User: The target is a bacterial CHY-type domain-containing protein.

Target sequence: MERPVVRGAVVDDETRCAHYHGPSDIIAIKFRCCGEFYPCFRCHQDAADHPIERWPIADQEQPAVLCGACGHVLTVRGYLDSSGCPSCSAQFNERCALHHHLYFEPASV

Starting nanobody, numbered sequentially: EVQLVESGGGLVQPGRSLTLSCAASGFSSDIDDMGWYRQAPGKQRELVAIILGDVTSYADSVKGRFTISRDNAKNSIYLQMNSLRPEDTALYYCAASFYEDQMKLYWGQGTQVTVSS

Co-folded model of the target and the binder:
Amino acid sequence: MERPVVRGAVVDDETRCAHYHGPSDIIAIKFRCCGEFYPCFRCHQDAADHPIERWPIADQEQPAVLCGACGHVLTVRGYLDSSGCPSCSAQFNERCALHHHLYFEPASV
Amino acid sequence: EVQLVESGGGLVQPGRSLTLSCAASGFSSDIDDMGWYRQAPGKQRELVAIILGDVTSYADSVKGRFTISRDNAKNSIYLQMNSLRPEDTALYYCAASFYEDQMKLYWGQGTQVTVSS
Repeated sequence: MERPVVRGAVVDDETRCAHYHGPSDIIAIKFRCCGEFYPCFRCHQDAADHPIERWPIADQEQPAVLCGACGHVLTVRGYLDSSGCPSCSAQFNERCALHHHLYFEPASV
Repeated sequence: EVQLVESGGGLVQPGRSLTLSCAASGFSSDIDDMGWYRQAPGKQRELVAIILGDVTSYADSVKGRFTISRDNAKNSIYLQMNSLRPEDTALYYCAASFYEDQMKLYWGQGTQVTVSS
């Protein structure tokens, strides 16, 4: 299966970028506003001429999170419910929970 | 040992204000990314506000009423809560990451905010 093209300031084949490049910074997000994968919100902000549009709650089954370690694409809900890749077991960076609100609409109360 | 300690919670009447503080200790580096979350009884923890470098974002339910800020000299972040409503009643947690340990998200123990007449 071909990997999606990841845009932005990518620094390696596991989608680490100039902004976040620790051992577990291995995901890229498909942005709803443009359909392009970027490693992080800062990469999108630097490259795009438009604001981030979050995935709505109704779209949580959309395949929008790429695991850079193995190329598996997770749904929004699958990513939010996991700490690592279900295909290759690579650990995701837990601090990215602070970033979820930028990409995905939170569940309403 | 890294610690995040929240303070400033309390019981207040609707329409009043509170300022929450979160002080970080046990690290030699600056706070990297940070946020405030809250959890009401019987509900899931929800995001309130984040500050990621120069980017801030707020839950829709608090926009215009709450302001997140940071003071790097004190290794602290703040949540200014204005026009408080009973539905803001919750245990409020701060969360932060540090440049020294980019793999972990640290959580405080929480400070209770109760808004009731």

Expert: Structures and binding changes alike are computed, not measured, reflecting how a structure prediction model judges each variant's interface.

User: What does the binder mutation D32F, in CDR1, do?

Expert: It ranks higher and becomes the baseline. The starting design has no reliable placement on the target, whereas this variant does. F32 makes no consistent target contact, so direct contacts don't explain the gain.

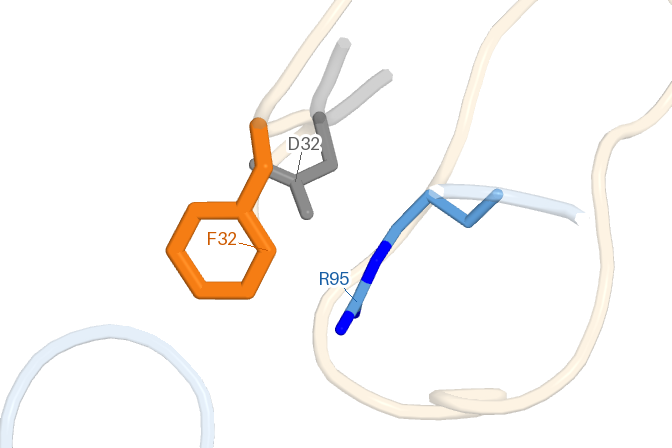
D32F near target R95, with the old side chain gray, the new one orange and target residues blue. The close-ups each come from a single predicted structure, whose polar contacts are dashed; some don't hold up in repeat predictions, and the text doesn't count them.

User: What about D33L, next door?

Expert: The predicted effect is strongly negative. Binder D33 hydrogen-bonds to target Y20 and H99 and forms a salt bridge with R42. Leucine can do neither, which probably explains why the model no longer settles on a binding position.

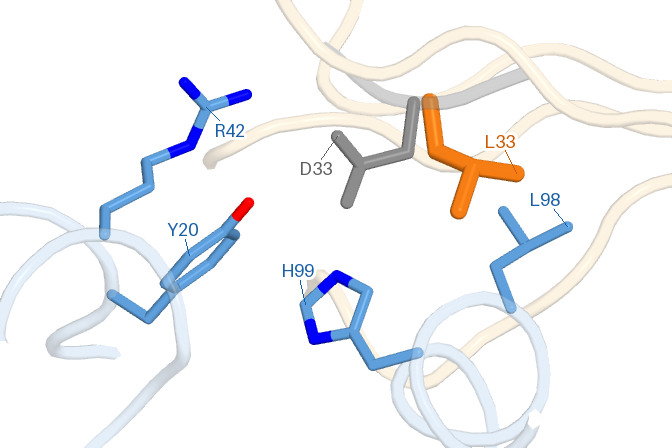
D33L overlaid on the baseline's pose, with target Y20, R42, L98 and H99.

User: And Q102G, in CDR3?

Expert: It ranks lower. Binder Q102 hydrogen-bonds through its backbone to target N93 and R95, and with glycine the docking becomes uncertain. Glycine retains those backbone atoms, so the cost may come from a more flexible loop.

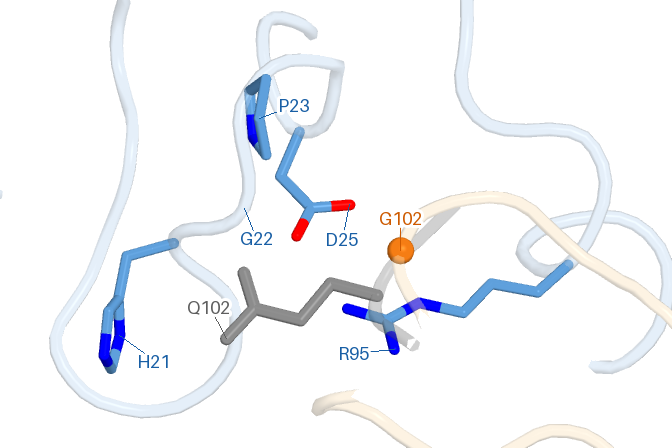
Q102G beside target H21, G22, P23, D25 and R95.

User: How does M34A, in CDR1, fare?

Expert: By the model, this variant is more likely to bind, and A34 joins F32 in the baseline. Both methionine and alanine only graze target L98. Elsewhere, binder D33 gains packing and a salt bridge with target R95, and binder I50 meets target L98, while binder L52 loses contact with target L102. The smaller side chain may let its neighbours settle differently.

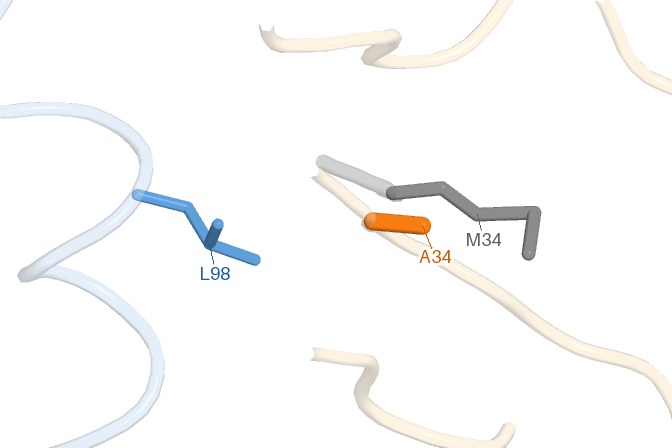
M34A next to target L98.

User: What happens with L52D, in CDR2?

Expert: It is predicted to destabilize the complex severely. Binder L52 rests against target F41 and H99, with a backbone hydrogen bond to R42. The aspartate variant has no dependable pose, plausibly because a charge is costly to bury against those rings.

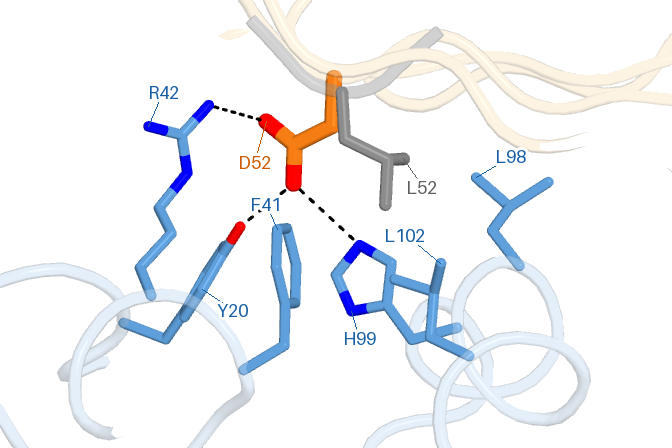
L52D among target residues including F41, R42 and H99.

User: And L52P at the same position?

Expert: This ranks far lower too, and the model cannot place it with confidence. Proline is nonpolar, but it has less reach than leucine and constrains the backbone, which could disturb both the packing and the hydrogen bond to target R42.

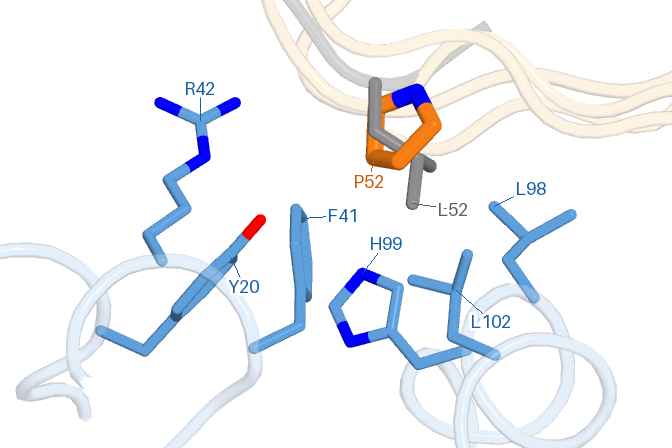
L52P with nearby target residues, including F41, R42 and H99.

User: What does D33E do in CDR1?

Expert: The predicted effect is positive, so E33 enters the baseline. It keeps the hydrogen bonds to target Y20 and H99 and the contacts with R95, and adds packing against Y20. Where aspartate in the preceding baseline forms a salt bridge only with target R95, glutamate pairs with R42 as well, presumably thanks to its extra carbon. Binder F32 also comes to lie against target R95, and binder M103 against target D25.

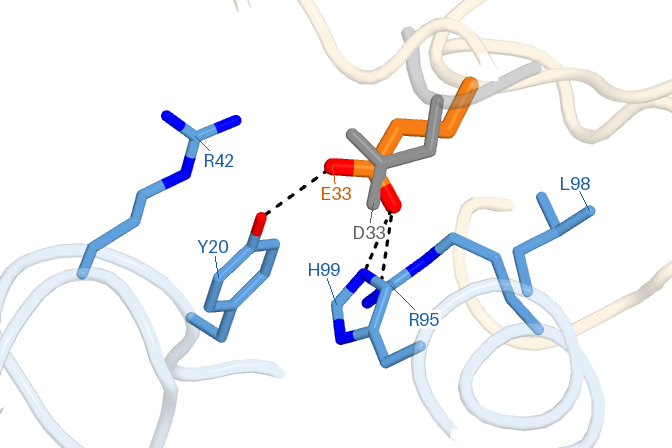
D33E amid target Y20, R42, R95, L98 and H99.

User: How does L52P behave on this baseline?

Expert: It ranks lower, though the drop is less severe than before. Leucine here touches target F41, L98 and H99 and hydrogen-bonds through its backbone to R42. Proline keeps only the F41 contact, and binder E33 loses its salt bridge to target R42. This suggests that L52 also supports the neighbouring polar network.

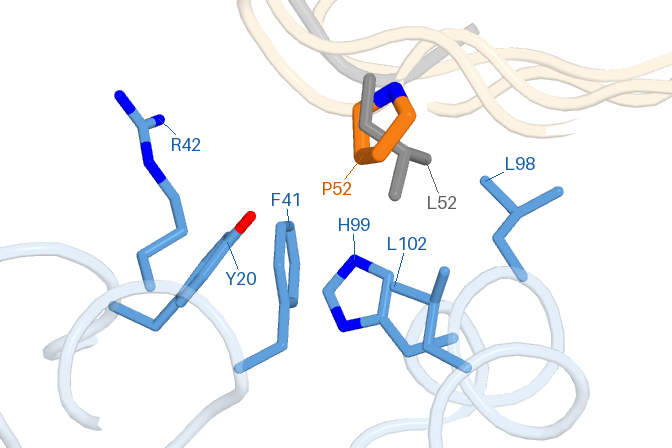
L52P in the E33 background, with target residues including F41, R42, L98 and H99.

User: The next step is M103L, in CDR3. What is the result?

Expert: The model finds it less likely to bind. Binder M103 lies along target G22, P23, S24, D25 and N93 and shares a backbone-to-backbone hydrogen bond with E94. Leucine retains only G22 and P23, although binder Q102 gains a backbone hydrogen bond to target N93. A branched side chain may fit these loops less well.

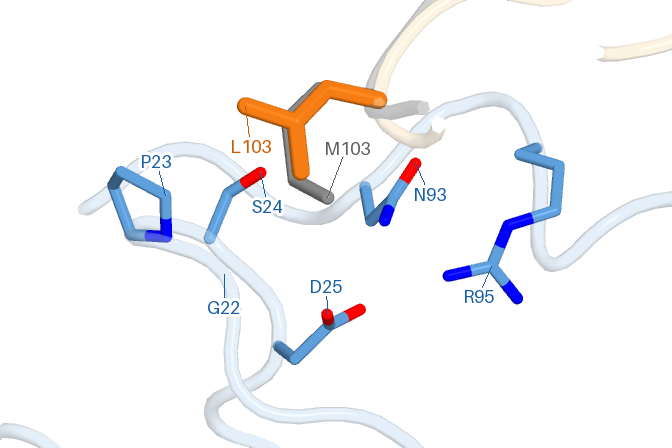
M103L against target G22, P23, S24, D25, N93 and R95.

User: What about its neighbour, K104T?

Expert: That mutation has a large negative predicted effect. Binder K104 only brushes target N93, E94 and R95, yet threonine leaves the binding position unresolved. Such light contacts don't account for the size of the loss.

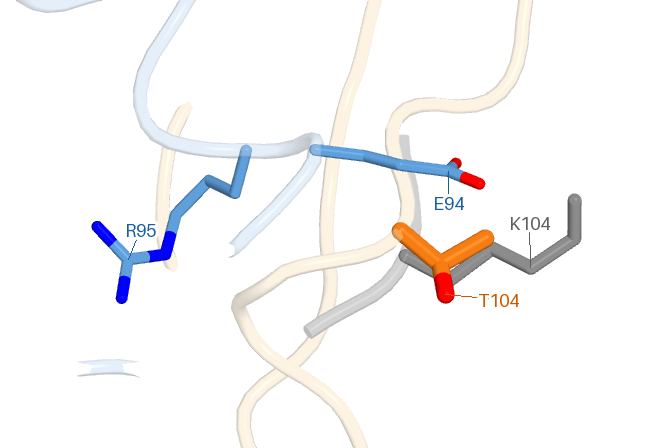
K104T superimposed on the baseline's pose, near target E94 and R95.

User: And M103D?

Expert: The ranking is essentially unchanged, and the baseline keeps M103. Aspartate gives up packing along target G22 to D25 and sits near the like charge of D25. However, it hydrogen-bonds to target S24 and N93, and preserves the N93 packing and the E94 backbone bond that leucine loses. The polar gains seem to offset the costs.

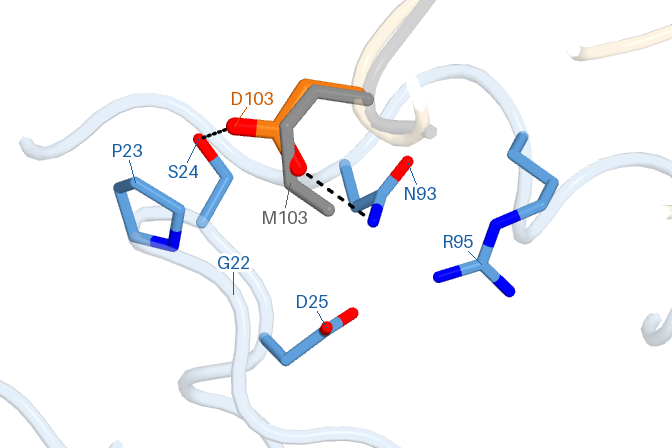
M103D with target G22, P23, S24, D25, N93 and R95.

User: Back in CDR1, what does E33H do?

Expert: It is predicted to destabilize the complex greatly, and no clear pose emerges. Histidine is bulkier and lacks a negative charge, so it presumably cannot replace glutamate's salt bridges to target R42 and R95, even though it can form hydrogen bonds.

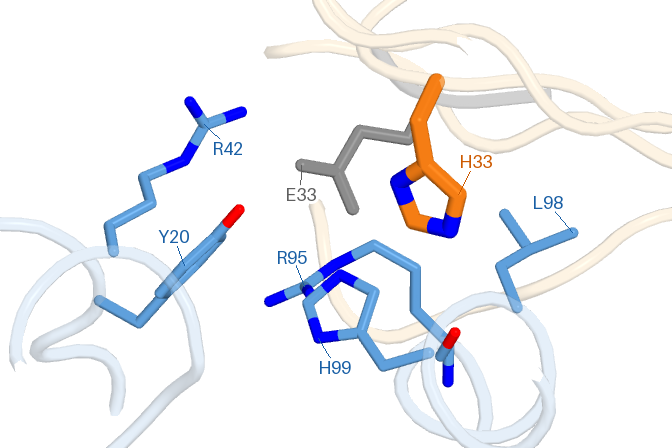
E33H placed on the baseline's pose, with target Y20, R42, R95, L98 and H99.

User: How about D54T, in CDR2?

Expert: The predicted effect is neutral, so D54 stays. Aspartate makes only glancing contact with target R42, and threonine has no persistent partner, suggesting that this charge contributes little.

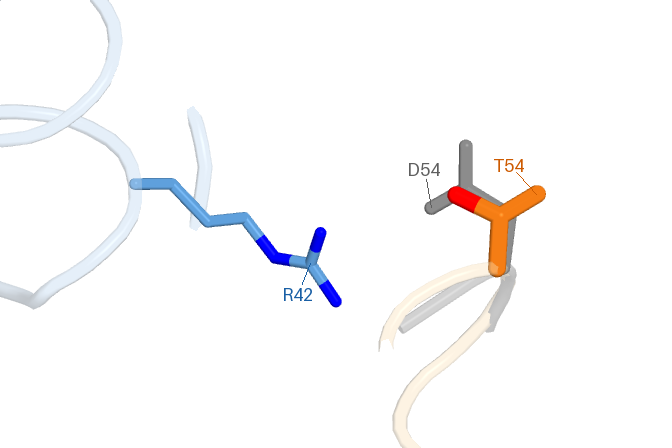
D54T near target R42.

User: What does Y58K change, further along CDR2?

Expert: It ranks about level with the baseline and is not carried forward. Tyrosine and lysine both hydrogen-bond to target H101 through the backbone, a contact that needs no particular side chain.

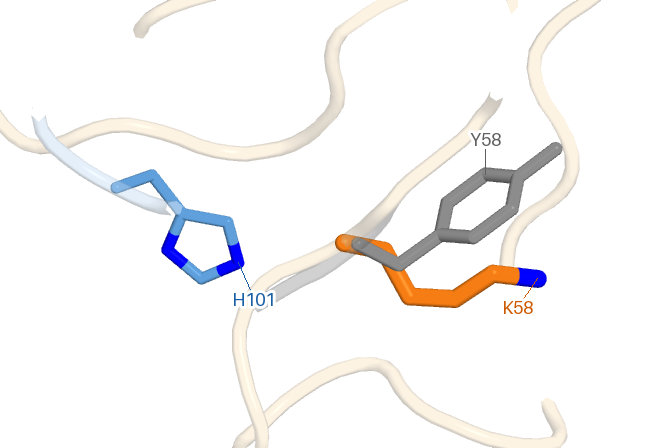
Y58K beside target H101.

User: And Y58T?

Expert: By the model, it is about as likely to bind, and Y58 remains. The backbone bond to target H101 survives again. Binder I50 picks up a contact with that histidine, without evident benefit.

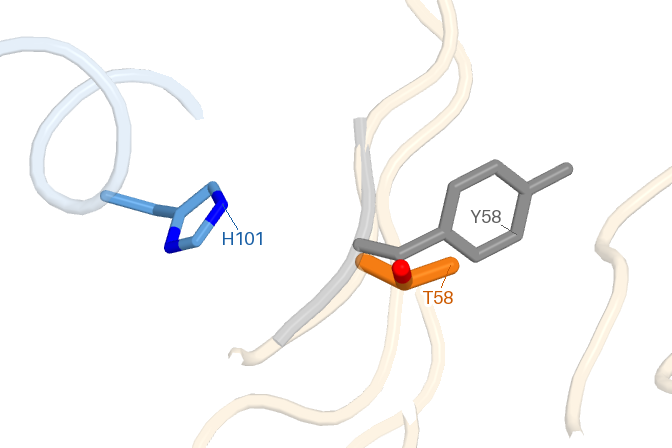
Y58T beside target H101.

User: What comes of A34Y, in CDR1?

Expert: It ranks much lower. Alanine scarcely reaches target L98, and the tyrosine variant cannot be docked reliably. Since alanine also outranks methionine, bulk here probably crowds the surrounding binder residues.

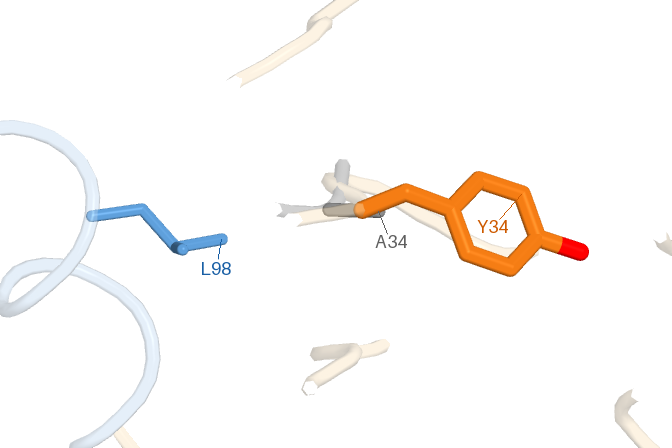
A34Y overlaid on the baseline's pose, next to target L98.

User: And F32Y?

Expert: The predicted effect is sharply negative. Binder F32 nestles against target Y20 and R95, while tyrosine leaves the model unsure of the pose. The added hydroxyl might clash or be buried without a partner, but the contacts don't establish why it matters so much.

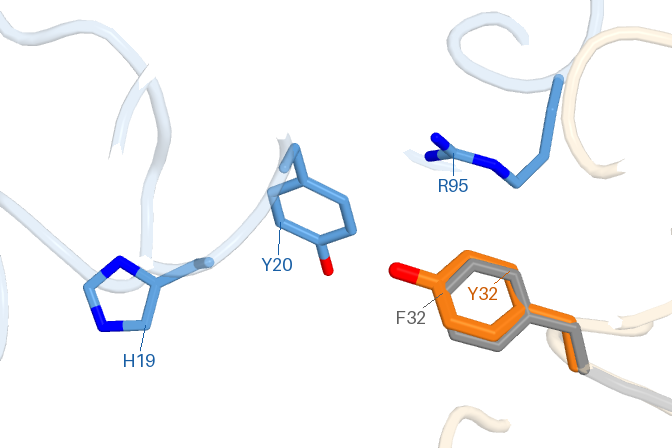
F32Y superimposed on the baseline's pose, with target H19, Y20 and R95.

User: Which design ranks highest overall?

Expert: The one carrying D32F, D33E and M34A, which ranks far above the start and has a confidently predicted interface.

Its sequence: EVQLVESGGGLVQPGRSLTLSCAASGFSSDIFEAGWYRQAPGKQRELVAIILGDVTSYADSVKGRFTISRDNAKNSIYLQMNSLRPEDTALYYCAASFYEDQMKLYWGQGTQVTVSS

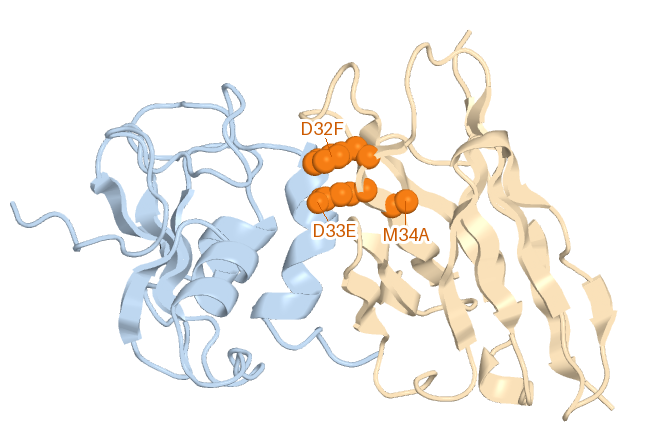
The whole final complex, with the target pale blue, the binder pale orange and the side chains from D32F, D33E and M34A as orange spheres.

User: What does this target want from a binder?

Expert: The predictions favor an acidic residue at binder position 33, preferably glutamate, to pair with target R42 and R95 and hydrogen-bond to Y20 and H99. On either side, they favor phenylalanine at 32 and a small residue at 34. Leucine at binder 52 suits the patch formed by target F41, L98 and H99.

In CDR3, binder Q102, M103 and L105 make backbone hydrogen bonds to target E94 or R95. Position 103 accepts either methionine's packing or aspartate's hydrogen bonds, and K104 is best retained. Binder I50 against target L98 and L102, and the framework salt bridge from D60 to target R54, extend the modelled interface, though no mutation tests them. Binder positions 54 and 58 tolerate the substitutions tried.

The predictions argue against losing the negative charge at binder 33, adding a hydroxyl at 32 or bulk at 34, and placing aspartate or proline at 52, glycine at 102, leucine at 103 or threonine at 104.